# Antibody Fv variants against a DUF2190 domain-containing protein

A glutamate in an acidic loop of this DUF2190 domain-containing protein lies between the starting antibody's heavy and light chains, forming salt bridges with both. All structures and binding effects here are computed, and none has been checked by experiment.

Target: MSVSYEGIGQWAATFACGGVREGQVVKVSANGTVSGCEEGDRFCGMALAVSRDGTACTVALGGMVTAAYSGGTEPAAGWINLAADGNGGVAVVSAGGRSCLAVDVDSAARTVTFVL

Starting Fv: VH: QVQLVQSGAEVKKPGSSVKVSCKASGGDLDNLRISWVRQAPGQGLEWMGWIKINNGTANYAQKFQGRVIITADESSNTAYMELNSLKSEDTAVYYCAKDSFVYDDYYPGGNVRFFDIWGQGTMVTVSS VL: DIVLTQTPLSLPVSLGDQASISCRSSQSLLEIFNKNQFHWYLQKPGQSPKLLIYKVSERFSGVPDRFSGSGSGTDFTLKISRVEAEDLGVYFCSQKESPSSVTFGAGTKLELK

Predicted complex (target, then binder):
Amino acid sequence: MSVSYEGIGQWAATFACGGVREGQVVKVSANGTVSGCEEGDRFCGMALAVSRDGTACTVALGGMVTAAYSGGTEPAAGWINLAADGNGGVAVVSAGGRSCLAVDVDSAARTVTFVL
Amino acid sequence: QVQLVQSGAEVKKPGSSVKVSCKASGGDLDNLRISWVRQAPGQGLEWMGWIKINNGTANYAQKFQGRVIITADESSNTAYMELNSLKSEDTAVYYCAKDSFVYDDYYPGGNVRFFDIWGQGTMVTVSS
Amino acid sequence: DIVLTQTPLSLPVSLGDQASISCRSSQSLLEIFNKNQFHWYLQKPGQSPKLLIYKVSERFSGVPDRFSGSGSGTDFTLKISRVEAEDLGVYFCSQKESPSSVTFGAGTKLELK
């Protein structure tokens, strides 16, 4: 099966940042600024690109993204609650977090594709 | 320094529910995370779940999924644990604990978490 | 789920004895990237548990140096070089595998002979 999620309907913006890596979920930490998340944080989006000096990043705020997942609960396709896992990815949570539509789960790669 | 004060002891009938409160005060209450741990008489410790006070995100131990609801009131820095469909086996002291961490500097090692401050415990007795 | 097995369940001692408590995990705790989510707690009679040792071997604030923790993989040990009366109680090992999985050993009761 071959499915592409790239680029369709994605909204991104540039933020100031520090210590953020591409592909990790982030949160707004101050005006115009994002930071990495602790376990259980409600993320605002995913860092798509980080400037060479590490002081700015492009963050996906809407559309589909693919994140690494961890935790004991396997994500399922459909509506699930996701929060940051503290390692740059996401985990399924019992309450709170973000209600996200998961459209693809790759258990071998441990990634989930969902709508922001 | 953070302190956790729990609500008083409760006596409940089988099939009912209990809601135990845990109020945090003092110290740095930013990003406060509370875990609930119970201890049946003469038994060991059993983790039930955690909650982040500021955003309501919670995770439950699989054993309690469907019976426990952990909530918070950020304005009062209070966490709540509600356990439904009580059985005699649920007779225990219920503790809340500050779920704290230290940074382990190595990505992707993340945070090391532990329970450094505990409430006084709330005895819940389930009897006919 | 990871199961923590503590031995012995009861450890009778005389004051001044050296004591050793074991905790074995059912799976190797992941040592890559220093993910040591392994800790020891002490619960004295009539009290709430208190953190004693975190990250396998680090003494928490205020814990005397007669306590030491060690171990790796599946086998972890807490040692008390000279037991004092204030050390009596139940010792629990613990680990966190995931955001939804924290487990404790069954406890080891340190008590006078």

Numbering is sequential along each chain. The glutamate is target Glu39, held by heavy-chain Arg33 and light-chain Lys96. Heavy-chain CDR-H2 runs along target Gly40, Asp41 and the stretch from Val93 to Gly97. Each variant is compared with the parent, the best design so far.

(1) Heavy-chain A58Y/P108L accompanies light-chain S98Q. Ala58 makes backbone hydrogen bonds with target Ser94 and Ala95, Pro108 grazes target Asn87, and Ser98 rests on target Gly71. Predicted affinity falls sharply, with no reliable pose. Tyrosine may disturb the backbone pairing, though any of the replacements could be responsible.

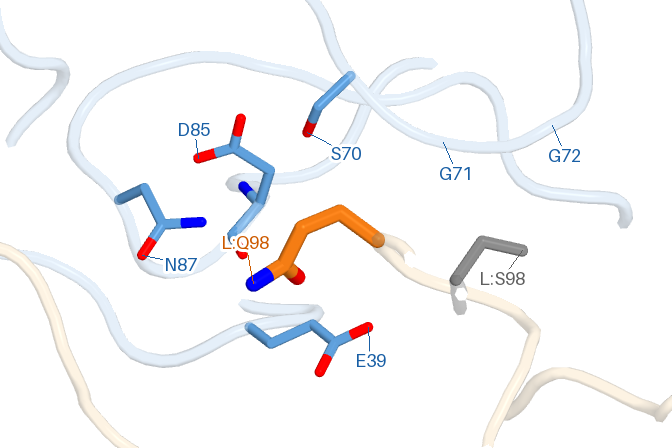
Light-chain S98Q near target Gly71 and Asn87, with the old side chain gray, the new one orange and the target blue. Each close-up shows one of several predicted models, with close polar atoms joined by dashes; the description keeps to bonds found in a majority of the models.

(2) Heavy-chain T57D/Y103R comes with light-chain S98D. Thr57 hydrogen-bonds to the backbone of target Gly40 and Gly97 and touches Val93; Tyr103 has no stable contact, and Ser98 lies against target Gly71. The variant is far inferior by the score and cannot be placed confidently. Added carboxylates plausibly suit this acidic surface poorly.

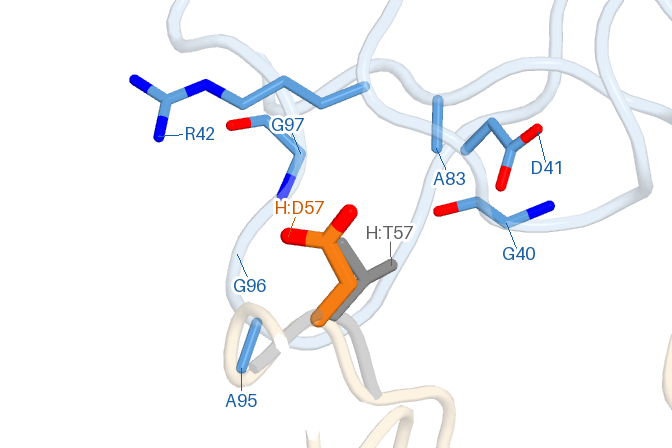
Heavy-chain T57D, overlaid on the parent's pose, near target Gly40, Asp41 and Gly97.

(3) Heavy-chain G56E/G110R replaces glycines that skim target Ala95 and Gly96, and Gly86 and Asn87, respectively. Predicted affinity rises, and this becomes the parent. Arg110 lies against target Asn87 and hydrogen-bonds to it, while Glu56 remains peripheral. Arginine's reach is the likelier explanation, although the replacements are not separated.

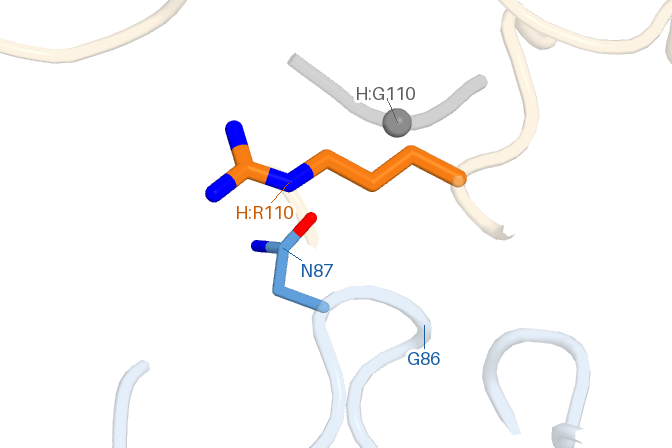
Heavy-chain G110R beside target Gly86 and Asn87.

(4) In heavy-chain N55T/N111Q/F115L, the original Asn55 hydrogen-bonds to the target Gly40 backbone, Asn111 brushes target Glu38, Glu39 and Gly86, and Phe115 makes no lasting contact. The combination is predicted to be strongly deleterious, and its pose is uncertain. Shorter, branched threonine may fail to reproduce the Asn55 bond.

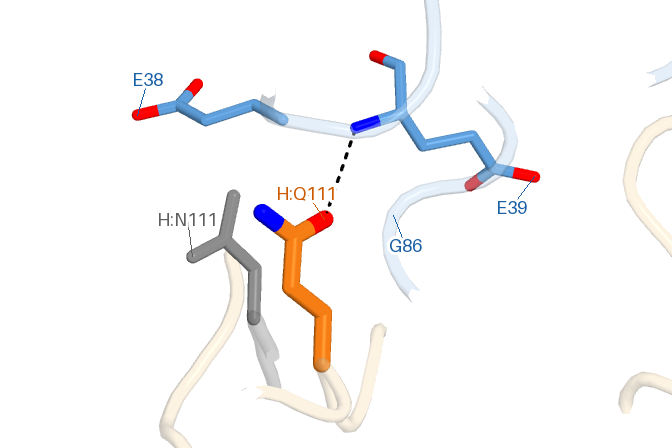
Heavy-chain N111Q near target Glu38, Glu39 and Gly86.

(5) Heavy-chain R33G joins light-chain S98P/P99E. Arg33 pairs with target Glu39, Ser98 grazes target Gly71 and Asn87, and Pro99 sits against target Glu39, Ser70 and Gly71. Predicted affinity falls steeply, leaving no dependable pose. Removing a positive partner of Glu39 while adding an acid nearby is probably unfavorable.

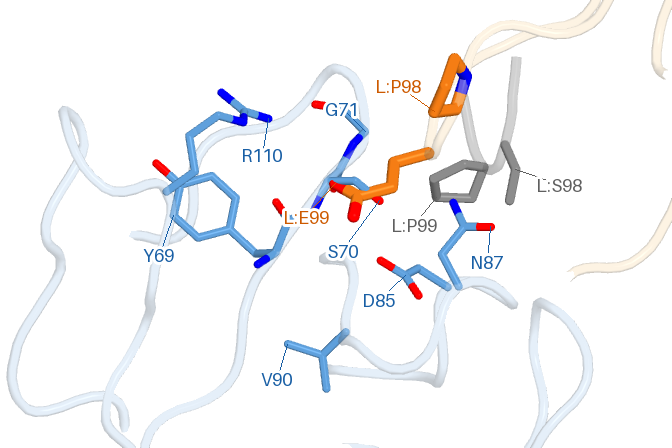
Light-chain S98P/P99E, overlaid on the parent's pose, near target Ser70, Gly71 and Asn87.

(6) Heavy-chain N111Q is combined with light-chain E97G/S98N. Asn111 lightly touches target Glu38, Glu39 and Gly86, Glu97 has no steady partner, and Ser98 skims target Gly71 and Asn87. Superior by the score, this variant becomes the parent. Gln111 hydrogen-bonds to target Glu38 and heavy-chain Gln62 to target Thr73, while Asn98 stays marginal. The light-chain Lys96 salt bridge and heavy-chain Arg110 packing are lost. The new bonds or reduced negative charge may compensate; evidently N111Q does not by itself doom variant 4.

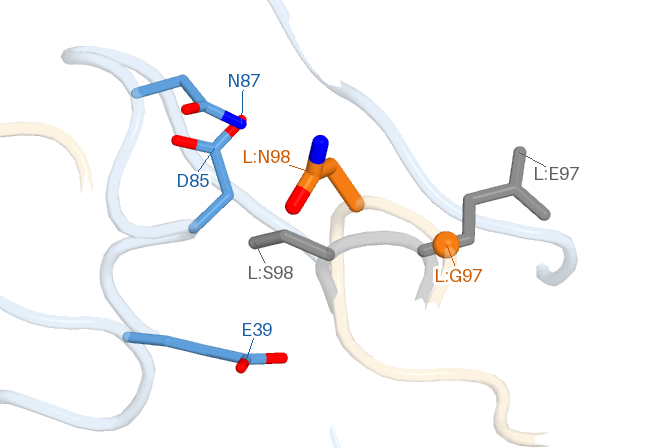
Light-chain E97G/S98N near target Glu39, Asp85 and Asn87.

(7) Heavy-chain R33K/N55T/E56G alters the Arg33 salt bridge to target Glu39, the Asn55 hydrogen bonds to target Gly40 and Arg42, and the slight Glu56 contact with target Ala95 and Gly96. Predicted affinity falls. Lys33 keeps the bridge, but Thr55 only brushes Gly40, and heavy-chain Gln111 releases target Glu38. As in variant 4, losing Asn55 is a plausible cost.

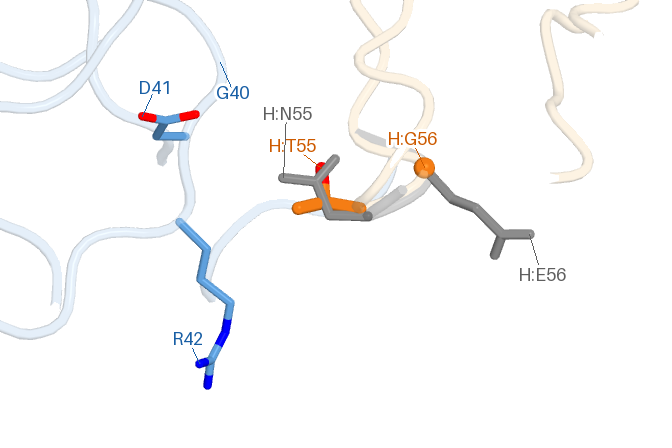
Heavy-chain N55T/E56G near target Gly40, Asp41 and Arg42.

(8) Heavy-chain T57W/Y107Q/Q111N replaces Thr57, nestled against target Gly40, Val93 and Gly97; Tyr107, without a stable contact; and Gln111, bonded to target Glu38. The result is far inferior by the score, with no trustworthy pose. Tryptophan may be too large for the threonine's space.

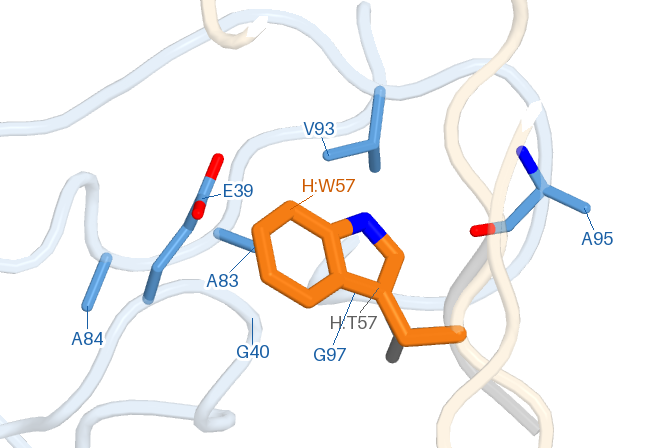
Heavy-chain T57W, overlaid on the parent's pose, near target Gly40, Val93 and Gly97.

(9) Heavy-chain F101H/Y107L comes with light-chain S100I. Phe101 grazes target Glu38, Tyr107 has no steady partner, and Ser100 hydrogen-bonds to target Glu39 through backbone and side chain. The set is predicted to be deleterious. His101 and Leu107 add no contacts, and Ile100 loses the hydrogen bonds. Light-chain Lys96 regains Glu39, but light-chain Pro99 loses its packing there. A nonpolar side chain may be a poor neighbor for this carboxylate.

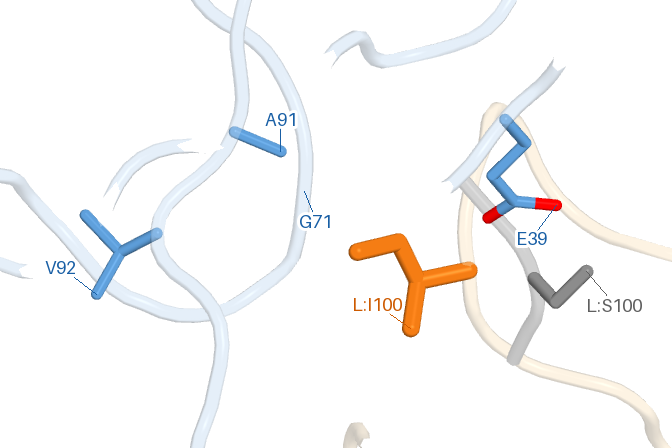
Light-chain S100I near target Glu39, Gly71 and Val92.

(10) Heavy-chain K52H/F101K changes Lys52, which touches target Gly40 and forms a salt bridge with Asp41, and Phe101, at the edge of target Glu38. Predicted affinity falls markedly. Lys101 pairs with Glu38 and His52 bonds to the target Glu39 backbone, but the Asp41 bridge disappears. Shorter, mostly uncharged histidine probably cannot stand in for lysine, and a bridge elsewhere does not rescue the variant.

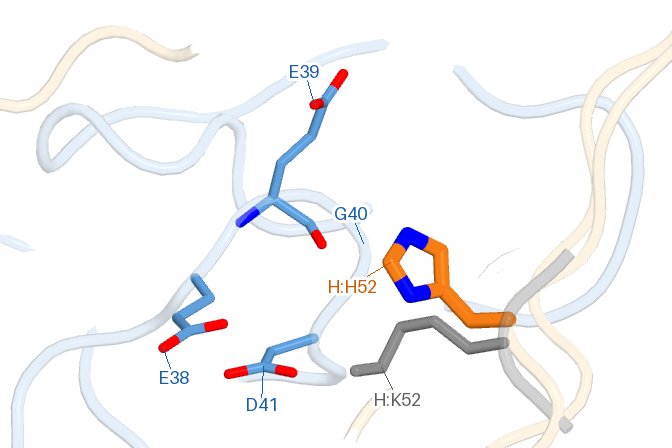
Heavy-chain K52H beside target Glu39, Gly40 and Asp41.

(11) Heavy-chain A58M/Y107Q replaces Ala58, backbone-paired with target Ser94 and Ala95, and Tyr107, which lacks a lasting contact. The pair is predicted to be strongly deleterious and yields no reliable pose. Bulk at 58 is again suspect, but Y107Q also appears in variant 8.

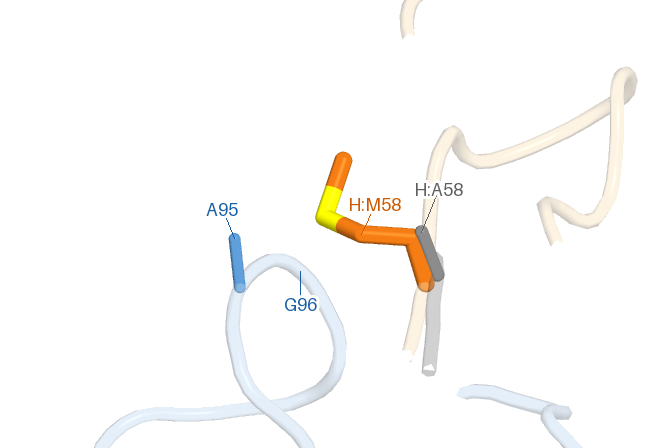
Heavy-chain A58M near target Ala95 and Gly96.

(12) Heavy-chain A58L/N59D/Y103P changes the same alanine, along with Asn59, hydrogen-bonded to target Ser94, and Tyr103, which skims target Glu38. This variant is far inferior by the score, its placement unresolved. Leucine adds bulk, aspartate removes a hydrogen-bond donor and proline constrains CDR-H3; each could contribute.

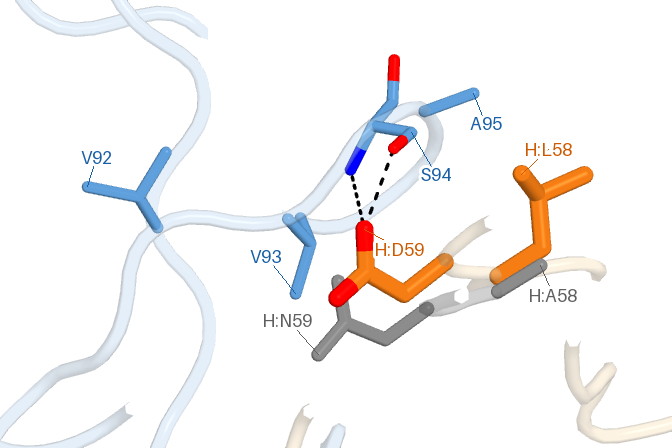
Heavy-chain A58L/N59D near target Val93, Ser94 and Ala95.

(13) Heavy-chain R33K/Q111N changes the residues holding target Glu39 by a salt bridge and Glu38 by a hydrogen bond, respectively. Predicted affinity rises, and both replacements are kept. Lys33 preserves the bridge and adds packing. Asn111 lies against target Glu38 and bonds to the backbone of Glu39 and Gly86. Heavy-chain Lys52 gains a bridge to Glu38, although light-chain Ser100 releases Glu39 and heavy-chain Asp99 comes near its like charge. The shorter side chains may let the acidic loop fit more closely, which suggests other causes for the losses in variants 7 and 8.

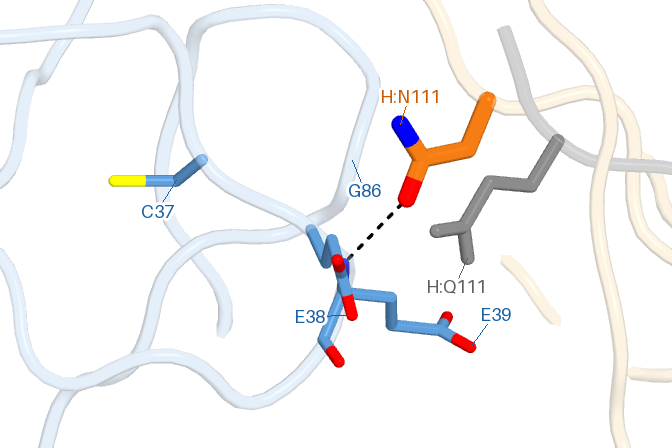
Heavy-chain Q111N beside target Glu38, Glu39 and Gly86.

(14) Heavy-chain F101Y accompanies light-chain F33Y. Phe101 rests on target Glu38, while Phe33 has no stable contact. Predicted affinity falls. Tyr101 hydrogen-bonds to Glu38 and Tyr33 gains nothing. Heavy-chain Asn111 loses its contacts with Glu38 and Glu39, and heavy-chain Tyr107 leaves target Arg21. The new bond may come at the expense of the surrounding CDR-H3 fit.

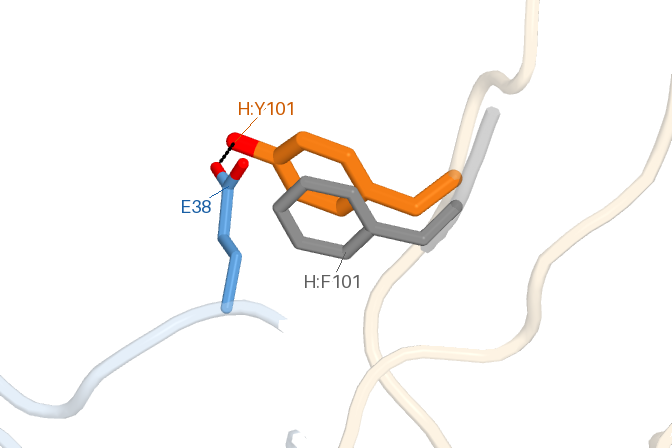
Heavy-chain F101Y beside target Glu38.

Variant 13 is the best overall, with a confidently modeled interface and predicted affinity far above the start. It carries heavy-chain R33K/G56E/G110R and light-chain E97G/S98N.

Final Fv: VH: QVQLVQSGAEVKKPGSSVKVSCKASGGDLDNLKISWVRQAPGQGLEWMGWIKINNETANYAQKFQGRVIITADESSNTAYMELNSLKSEDTAVYYCAKDSFVYDDYYPGRNVRFFDIWGQGTMVTVSS VL: DIVLTQTPLSLPVSLGDQASISCRSSQSLLEIFNKNQFHWYLQKPGQSPKLLIYKVSERFSGVPDRFSGSGSGTDFTLKISRVEAEDLGVYFCSQKGNPSSVTFGAGTKLELK

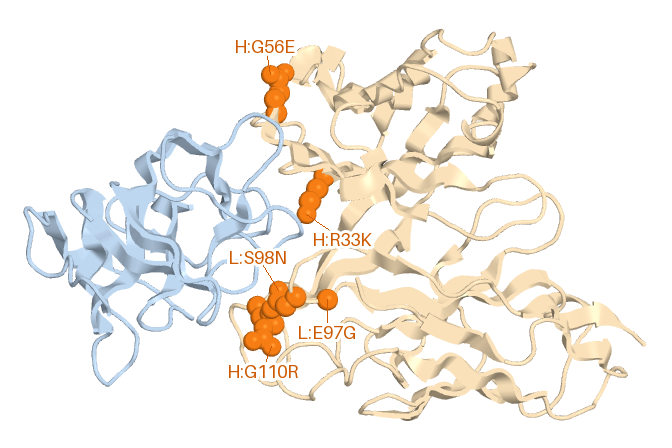
The final complex, with the target pale blue, the binder pale orange and side chains that differ from the start as orange spheres.

The predictions favor positive side chains around the target's acidic loop: heavy-chain Lys33 and Arg113 and light-chain Lys96 at Glu39, and heavy-chain Lys52 at Glu38 and Asp41. In the heavy chain, they also favor compact Thr57, Ala58 and Asn59 along target Val93 to Gly97, Asn55 at Gly40, and aromatic Trp50 and Phe101 against the acidic loop. Long, polar Arg110 suits target Asn87, and an amide at 111, finally asparagine, suits Glu38 and Glu39. Although no replacement is tested alone, the predictions argue against bulk at heavy-chain 57 or 58, removing positive charge at heavy-chain 33 or 52, adding acids beside the acidic loop, and trading established contacts for a new bond to Glu38.